# Antibody Fv edits against an actinomycete cupin domain protein

Target, an (S)-ureidoglycine aminohydrolase cupin domain-containing protein from Actinomycetes: MTDHLLAPNAVLQGADVALADNPLAPEDVVAGSPRSGIVSLAAVGDTEVGVWELGVGVVQDTEVDEAFVVLSGEATVDFADGTPSLELRAGSIGRLAAGARTTWTVRETLRKVYVA

Starting antibody Fv: VH: QVQLQESGPGLVKPSETLSLTCTVSGGSDDNIIELWGWIRQPPGKGLEWIGSIVHSDLYMYNPSLKSRVTISVDTSKNQFSLKMNSMTAADTAVYYCARREVSKRFLRSDNDRNNKFYWGQGTLVTVSS VL: QSALTQPPSVSGAPGQRVAISCTGSSANSEDWGWVHWYQQLPRTAPKLLIYGADERLSGVPDRFSGSQSGTSASLVITGLQPEDEADYFCQSTDYKEDQQVFGTGTKVTVL

A model of the two together, with the target as the first chain:
């Protein structure tokens, strides 16, 4: 049995979901001391639905193919390839391409639901 | 090439407010994350981080100094500023501005090209009656 | 209070090896970021030599090397030269106290 925190025909409040520690590599932290958390909630078809969080600071990352909805927080996502930056706040719906190299400037701890 | 120049008074009376400005010259391209920092060094002692501004937007302060320090940036004037209230003799130090540029375009494994580091020459601030 | 402790001084003759330690006050290695190393020549601003524990910046001689394990880091100078006489500072981020911390400093004397 694959254990899912979100069973079929059920609901969770994303703001209240407990997250597991998601350690950041020190070389990826540009500024501050942000902490990251993540949890998988469910598999829907071949996709994973989960909650992710990143604290205040600046972090560089390489992305996977995902869509997301921001629940809370404020951040800017810059792209190495010159793609226009994303300005994220509660209610933002976004998409990240696999392999995109990003810089996240988190001004308020950002929590999002992702589908990847 | 980027150059940093600190300016401000060399002498401050006890309890008064220090005001320093760092002027940047030389250009960097638009595809960077810029970090500004103020650091101080009392004569004959080590370095103390005062505070930083990241990307003109995220402010971070040394917790022991935060109650009396304000840092700011004015991008239209290429200026990074420090204001420190309630100066005492313990605040006598050389004050440095510093700048780090992090490129958005390079892999992080190429740190020399991804990160550029600049320091001003420093300015001595003496707190005395 | 966060601290990075270094020996106050080390010395060596030209051609010798010297090592400078940098030890974090918190016993948890997770509390500290990568250690960076600065050289400060007399009456000048600090200059970054080593970034991210072991990455030499362009123009830094390969006789300088860095390493980090647990709560401790080391800067090693092999083949010591007279121009290496300077103060050396480590620097890291204390993730528990959310601040940047400079080491206490080490004076390297070339005999």
């Amino acid at each position: 049995m694959t254990d899912h925190l979100l069973a079929p025909n059920a609901v969770l409040q994303g703001a209240d979901v407990a997250l597991a520690d998601n350690p950041l590599a020190p070389e990826d932290v540009v500024a501050g001391s942000p902490r990251s958390g993540i949890v998988s909630l469910a598999a829907v078809g071949d996709t994973e639905v989960g909650v992710w969080e990143l604290g205040v600071g600046v972090v560089q990352d390489t992305e996977v193919d995902e869509a997301f909805v921001v629940l809370s927080g404020e951040a800017t996502v810059d792209f190495a390839d010159g793609t226009p930056s994303l300005e994220l706040r509660a209610g933002s719906i976004g998409r990240l391409a696999a392999g995109a190299r990003t810089t996240w400037t988190v001004r308020e701890t950002l929590r999002k639901v992702y589908v990847a | 090439q980027v150059q940093l120049q600190e300016s401000g008074p060399g002498l401050v009376k006890p309890s008064e407010t220090l005001s320093l400005t760092c002027t940047v010259s030389g250009g960097s391209d638009d595809n960077i994350i810029e970090l500004w920092g103020w650091i101080r060094q009392p004569p004959g002692k080590g370095l103390e981080w005062i505070g930083s501004i990241v990307h003109s937007d995220l402010y971070m302060y040394n917790p022991s100094l935060k109650s009396r320090v304000t840092i700011s940036v004015d991008t239209s004037k290429n200026q990074f500023s420090l204001k420190m209230n309630s100066m005492t003799a313990a605040d006598t130090a050389v004050y440095y501005c510093a700048r780090r540029e992090v490129s958005k375009r390079f892999l992080r494994s190429d740190n020399d090209r991804n990160n550029k580091f600049y320091w001003g020459q420093g300015t001595l601030v003496t707190v005395s009656s | 209070q966060s601290a990075l402790t270094q020996p106050p001084s080390v010395s060596g003759a030209p051609g010798q090896r010297v090592a400078i330690s940098c030890t974090g006050s918190s016993a948890n290695s997770e509390d500290w970021g990568w250690v960076h190393w600065y050289q400060q020549l007399p009456r000048t601003a600090p200059k970054l030599l080593i970034y991210g524990a072991d990455e030499r910046l362009s123009g830094v001689p390969d006789r300088f090397s860095g390493s980090q394990s647990g709560t401790s880091a080391s800067l090693v100078i092999t083949g010591l030269q007279p121009e290496d006489e300077a103060d050396y500072f480590c620097q890291s981020t204390d993730y528990k106290e959310d601040q940047q911390v400079f080491g206490t400093g080490t004076k390297v004397t070339v005999l």

HC and LC mark the antibody's heavy and light chains, and residues without a prefix belong to the target. Numbering is sequential along each chain. All structures and binding effects here are computed, and none has been tested experimentally.

The site spans a helical turn at Pro26–Asp28, a loop from Val29 to Ser33, and mostly strand residues around Val56–Thr62, Asp78–Ala80 and Arg101–Arg107. At the start, the light chain meets the turn and Ser33, while the heavy chain covers Val30 and the strands. Salt bridges join HC Asp57 to Arg107, HC Lys104 to Asp78, and HC Arg108 to Asp28.

## HC p.Phe106Trp

HC p.Phe106Trp likely makes the antibody a tighter binder than the starting design. In CDR-H3, HC Phe106 has no stable contact with the target. Tryptophan lies against Gln60, Asp61, Arg101 and Thr102 and hydrogen bonds to Thr103 and the Thr102 backbone, while its own backbone bonds to Arg101. A larger ring with an NH donor plausibly suits this polar surface. The edit is kept.

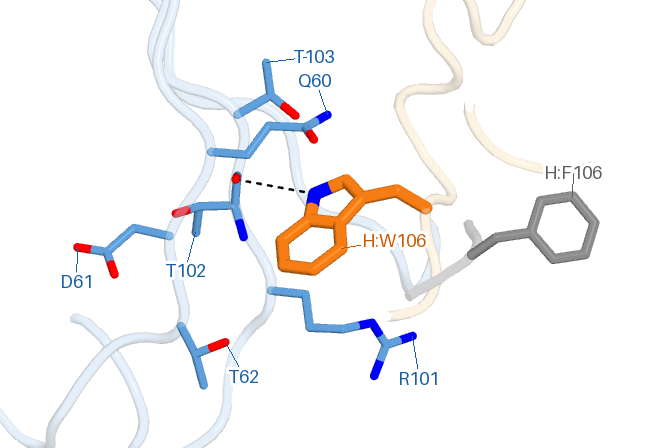
HC p.Phe106Trp beside Gln60, Asp61 and Arg101–Thr103, with the old side chain gray, the new one orange and target residues blue. In every panel, a dashed line is a polar contact in that particular model; the description keeps to bonds found in a majority of the models.

## HC p.Met60Thr

Given HC p.Met60Thr, the mutant is expected to equal the best design so far in binding. HC Met60, in CDR-H2, only grazes Gly32, and the shorter threonine makes no lasting contact, so there seems little to lose. Methionine stays.

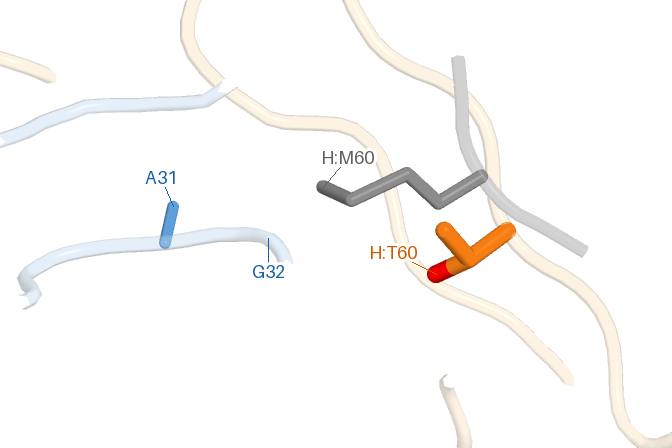
HC p.Met60Thr with Ala31 and Gly32.

## HC p.Lys104Asn

From what the model says, HC p.Lys104Asn likely diminishes binding. The CDR-H3 lysine rests on Asp78 and pairs with its charge. Neutral asparagine instead hydrogen bonds to Arg101 and the backbones of Asp61 and Thr102, while HC Trp106 loses its packing on Gln60, Asp61 and Arg101. The new bonds, including one from HC His55 to Asp78, apparently cannot repay the lost salt bridge and ring packing. Lysine stays.

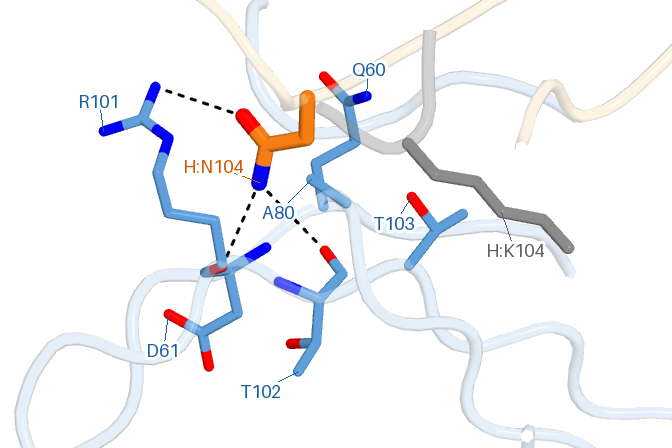
HC p.Lys104Asn near Gln60, Asp61, Arg101 and Thr102, with the old binder laid onto the new pose.

## HC p.Leu35Trp/p.Arg100Ala and LC p.Trp34Ile

Model output for HC p.Leu35Trp/p.Arg100Ala with LC p.Trp34Ile: severely impaired binding. Beforehand, HC Leu35 sits against Val30, HC Arg100 bonds to the Val30 backbone, and LC Trp34 covers Pro26 and Glu27, hydrogen bonding to the latter. The edits add bulk at the first position and remove donors at the others. The mutant has no reliable modeled placement, so blame cannot be assigned, and all three are dropped.

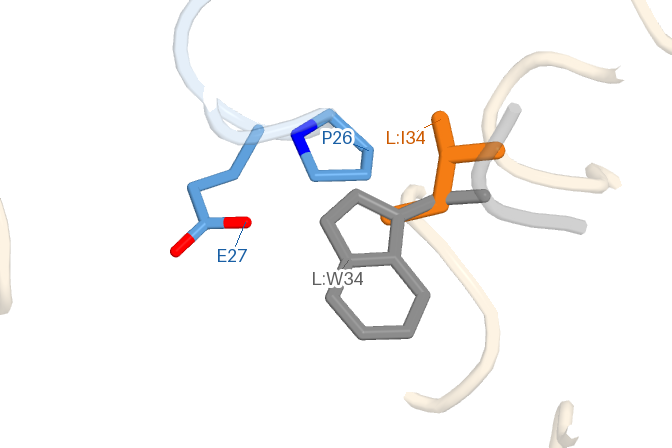
LC p.Trp34Ile with Pro26 and Glu27.

## HC p.Arg105Asn

HC p.Arg105Asn likely makes the antibody bind more tightly than the best design so far. This CDR-H3 arginine leans on Ala80, whereas asparagine hydrogen bonds to Arg101. A neutral polar group is probably a better neighbor for that positive side chain. The gain comes even though HC Arg113 moves near the like-charged Arg101 and HC Trp106 loses its bond to Thr103. The edit is carried forward.

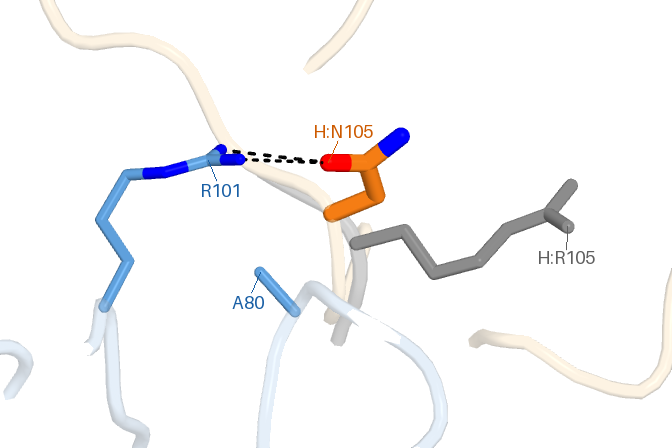
HC p.Arg105Asn with Ala80 and Arg101.

## LC p.Glu97Leu

Given LC p.Glu97Leu, the mutant is expected to fall short of the best design so far in binding. Neither side chain at this CDR-L3 position holds a contact with the target, so the interface does not explain the result. Glutamate stays.

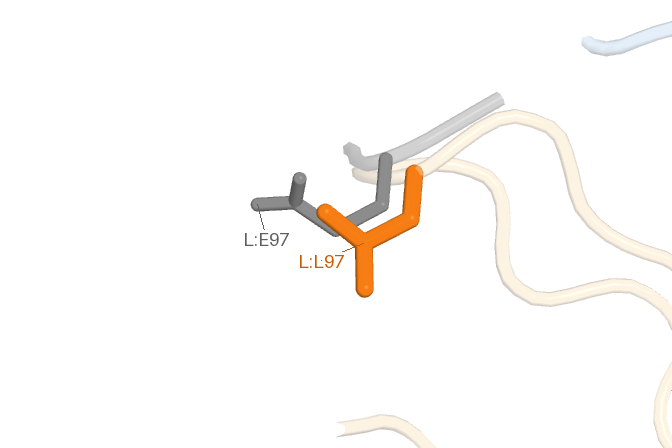
LC p.Glu97Leu, with no target residue close enough to draw.

## LC p.Tyr95Val

According to the model, LC p.Tyr95Val likely has no real effect on binding. Tyrosine and valine both rest against Ser33 from CDR-L3, suggesting that this contact needs neither a ring nor a hydroxyl. Tyrosine is retained.

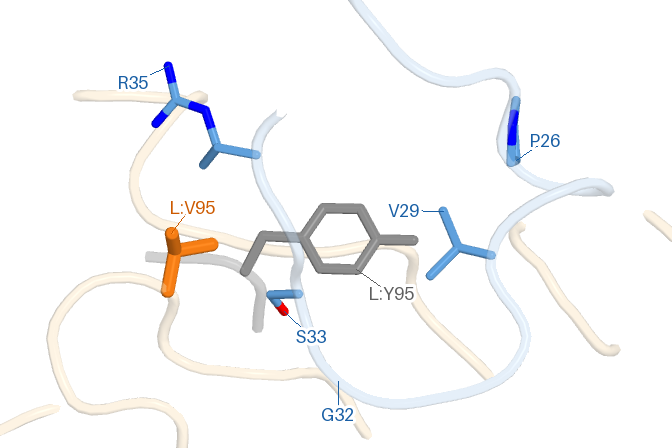
LC p.Tyr95Val near Pro26, Val29, Gly32 and Ser33.

## HC p.Leu58Phe

Model output for HC p.Leu58Phe: impaired binding. The CDR-H2 leucine fits against Val56 and Gly57, and phenylalanine extends that contact to Val58. Touching more of the target does not help here, perhaps because a flat, rigid ring matches the surface less well than a branched chain. Leucine stays.

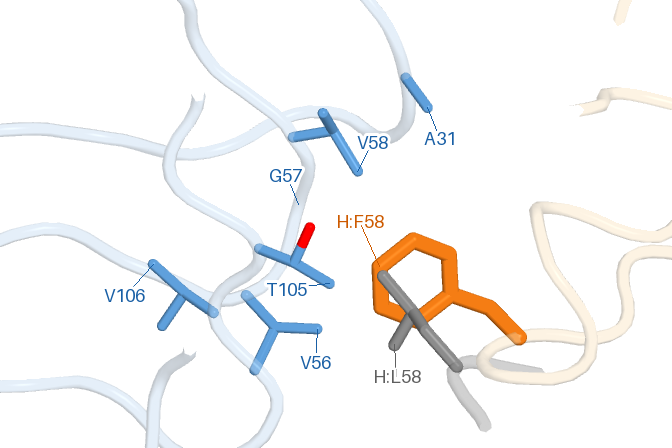
HC p.Leu58Phe against Val56, Gly57 and Val58.

## HC p.Val54Leu/p.Asn105Ser/p.Arg108Asn

HC p.Val54Leu/p.Asn105Ser/p.Arg108Asn likely makes a much looser binder than the best design so far. The edits enlarge HC Val54 where it meets Val58, shorten the partner of Arg101, and remove the charge that pairs with Asp28. The model cannot place this mutant with confidence, leaving the individual effects unknown. None is kept.

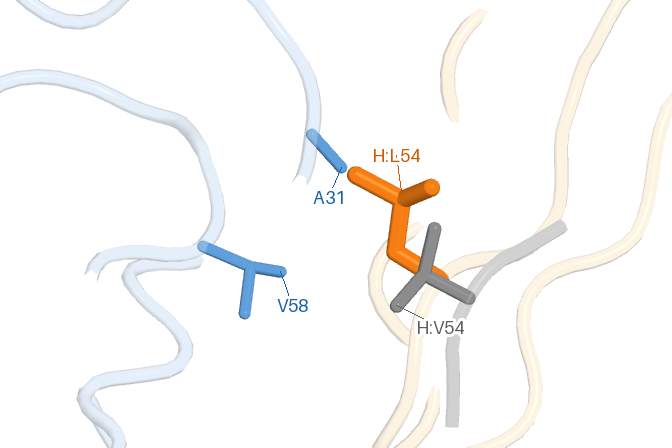
HC p.Val54Leu with Ala31 and Val58.

## HC p.Arg108Tyr

Given HC p.Arg108Tyr, the mutant is expected to fall far short of the best design so far in binding. The CDR-H3 arginine forms a salt bridge with Asp28, while uncharged tyrosine finds no stable partner. This single edit points to the charge pair as a major anchor, and its loss may also have hurt the previous mutant. Arginine stays.

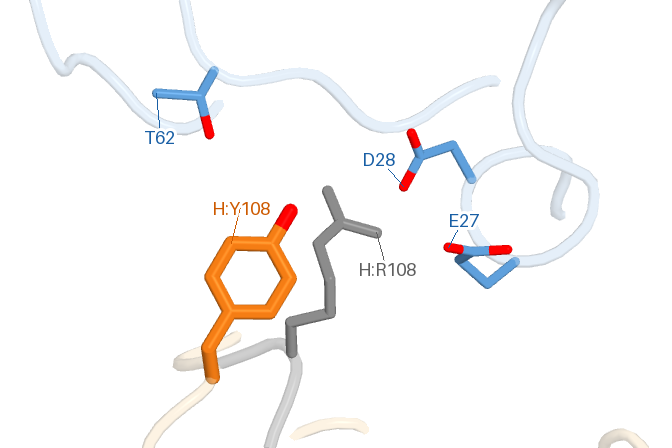
HC p.Arg108Tyr near Glu27, Asp28 and Thr62.

## HC p.Leu58Pro/p.Arg100Trp/p.Arg108Lys

From what the model says, HC p.Leu58Pro/p.Arg100Trp/p.Arg108Lys likely diminishes binding sharply. Proline gives up the contact with Val56 and Gly57, tryptophan only brushes Val30 where arginine bonded to its backbone, and lysine does not hold Asp28. The antibody also shifts on the target. Positive charge alone does not preserve the salt bridge in this setting, though lysine cannot be judged apart from the other edits. All are dropped.

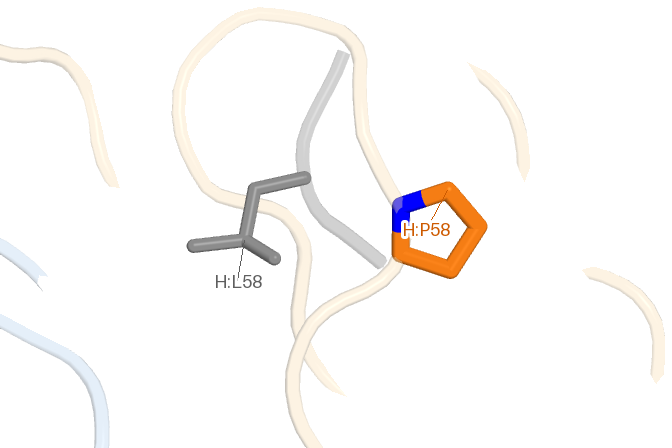
HC p.Leu58Pro, with the old binder laid onto the new pose and no target residue close enough to draw.

## HC p.Leu58Val

Model output for HC p.Leu58Val: impaired binding. Leucine's packing on Val56 and Gly57 gives way to glancing contacts with Val56 and Thr105–Arg107. Since the larger phenylalanine also fares worse, this position appears to select for leucine's size and shape beyond simple hydrophobicity. The edit is not kept.

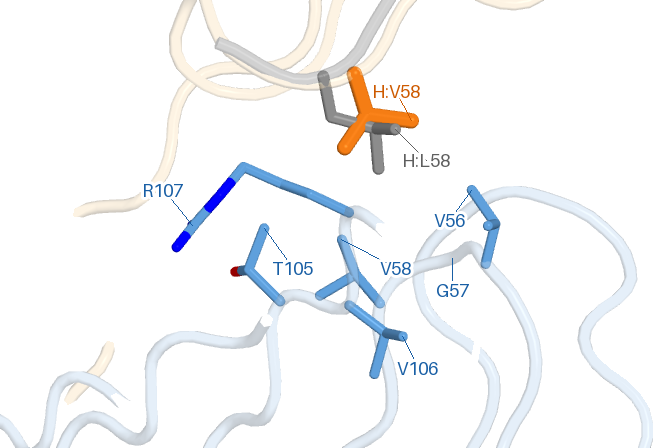
HC p.Leu58Val with Val56–Val58 and Thr105–Arg107.

## LC p.Tyr95Lys

LC p.Tyr95Lys likely leaves binding neither tighter nor looser than in the best design so far. Lysine keeps the contact with Ser33 and adds a hydrogen bond to it through its own backbone. With aromatic, small branched and charged residues all performing alike, the position looks permissive. Tyrosine remains.

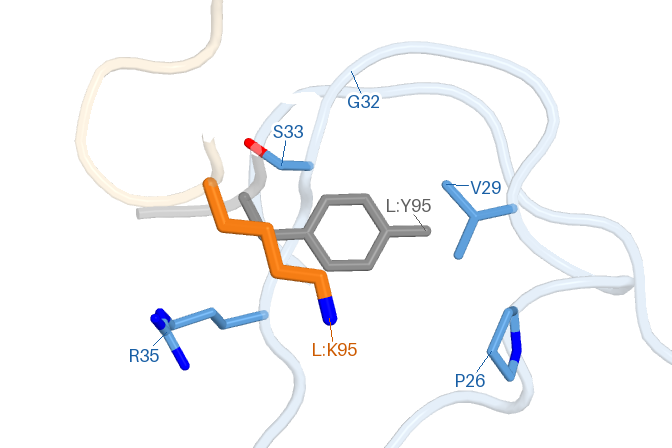
LC p.Tyr95Lys near Gly32, Ser33 and Arg35.

## HC p.Ile33Val/p.Leu58Phe/p.Ser103Asp

Given HC p.Ile33Val/p.Leu58Phe/p.Ser103Asp, the mutant is expected to bind far less well than the best design so far. Valine keeps isoleucine's contact with Thr103, phenylalanine again reaches Val58, and aspartate bonds through its backbone to Gln60, which serine only skimmed. Meanwhile, HC Trp106 loses its bond to the Thr102 backbone and HC Asp57 stops packing against Arg107. Phenylalanine alone carries a smaller predicted cost, so the other edits probably add to it, in unknown shares. None is kept.

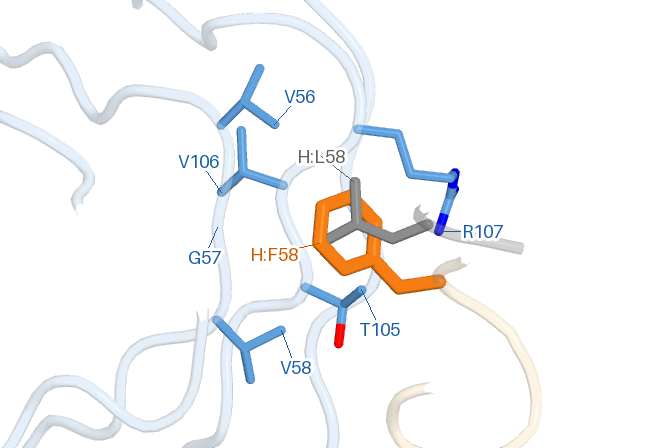
HC p.Leu58Phe with Val56–Val58 and Thr105–Arg107.

## HC p.Leu35Val

According to the model, HC p.Leu35Val likely diminishes binding greatly. The CDR-H1 leucine lightly touches Val30 and Ala31, while valine just reaches Val30, and HC Asp57 loses its packing on Arg107. These modest changes hardly account for so large an effect, and leucine may also support the surrounding antibody loops. It stays.

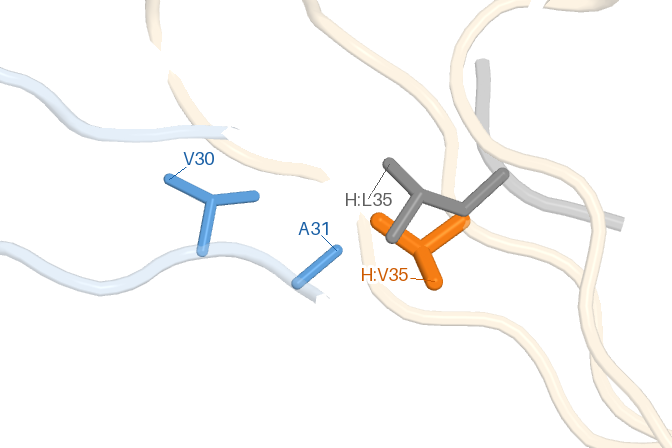
HC p.Leu35Val with Val30 and Ala31.

## HC p.Asp57Ile/p.Tyr59Thr/p.Met60Leu

Model output for HC p.Asp57Ile/p.Tyr59Thr/p.Met60Leu: improved binding. In CDR-H2, isoleucine gives up aspartate's salt bridge with Arg107 and nestles against Gly57, Thr105 and Arg107. HC position 59 has no stable target contact before or after, and HC Leu60 loses methionine's faint touch on Ala31 and Gly32. Nearby, HC Ile33 moves from Thr103 to Val58, HC Val54 gains Ala31, and HC Leu58 leaves Gly57. Broader nonpolar packing may outweigh the lost charge pair, but no mutant isolates the isoleucine. All three edits are kept.

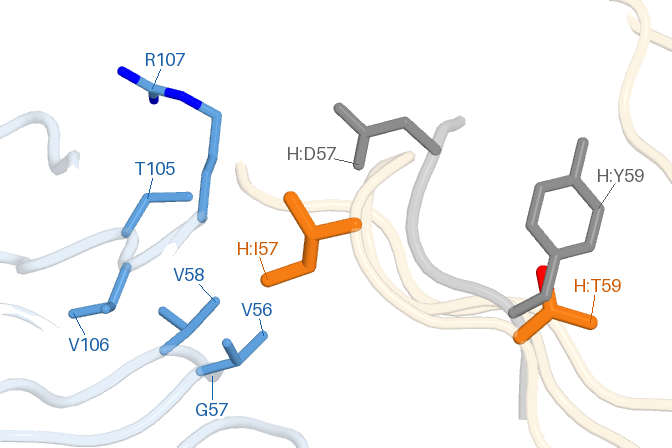
HC p.Asp57Ile/p.Tyr59Thr near Gly57, Thr105 and Arg107, with the old binder laid onto the new pose.

## The resulting design

The best design overall carries HC p.Asp57Ile/p.Tyr59Thr/p.Met60Leu/p.Arg105Asn/p.Phe106Trp with an unchanged light chain. It is predicted to bind far better than the start, through a confidently modeled interface.

Final sequence: VH: QVQLQESGPGLVKPSETLSLTCTVSGGSDDNIIELWGWIRQPPGKGLEWIGSIVHSILTLYNPSLKSRVTISVDTSKNQFSLKMNSMTAADTAVYYCARREVSKNWLRSDNDRNNKFYWGQGTLVTVSS VL: QSALTQPPSVSGAPGQRVAISCTGSSANSEDWGWVHWYQQLPRTAPKLLIYGADERLSGVPDRFSGSQSGTSASLVITGLQPEDEADYFCQSTDYKEDQQVFGTGTKVTVL

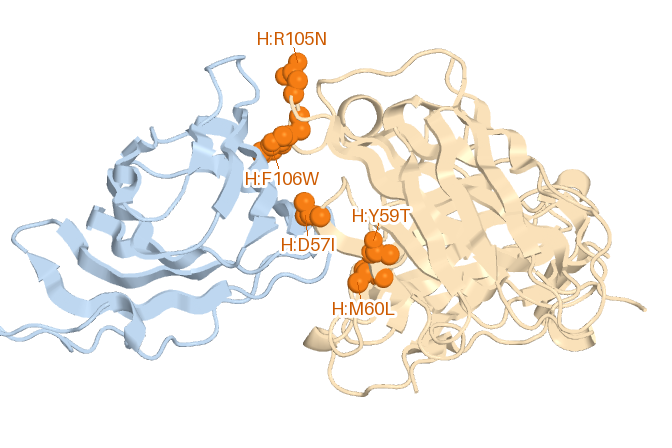
The whole final complex, with the target pale blue, the binder pale orange and side chains that differ from the start as orange spheres.

## What the predictions favor

In CDR-H3, the predictions favor tryptophan at HC 106 across Gln60, Asp61, Arg101 and Thr102, with HC Arg108 paired to Asp28 and HC Lys104 to Asp78. Asparagine is preferred to arginine at HC 105, although its bond to Arg101 is not evident in the final model.

Elsewhere they favor aliphatic side chains of the right size: leucine at HC 35 by Ala31, leucine at HC 58 on Val56 and, as part of a combined change, isoleucine at HC 57 against Gly57, Thr105 and Arg107. HC Arg100 on the Val30 backbone and LC Trp34 on Pro26 and Glu27 are sensible to keep, though neither was edited alone. HC 60 and LC 95 appear tolerant.

The models argue against removing the positive charges facing Asp28 and Asp78, resizing HC Leu35 or HC Leu58, and replacing LC Glu97 with leucine. They also caution against accepting added contacts that come at the expense of an existing anchor such as HC Trp106.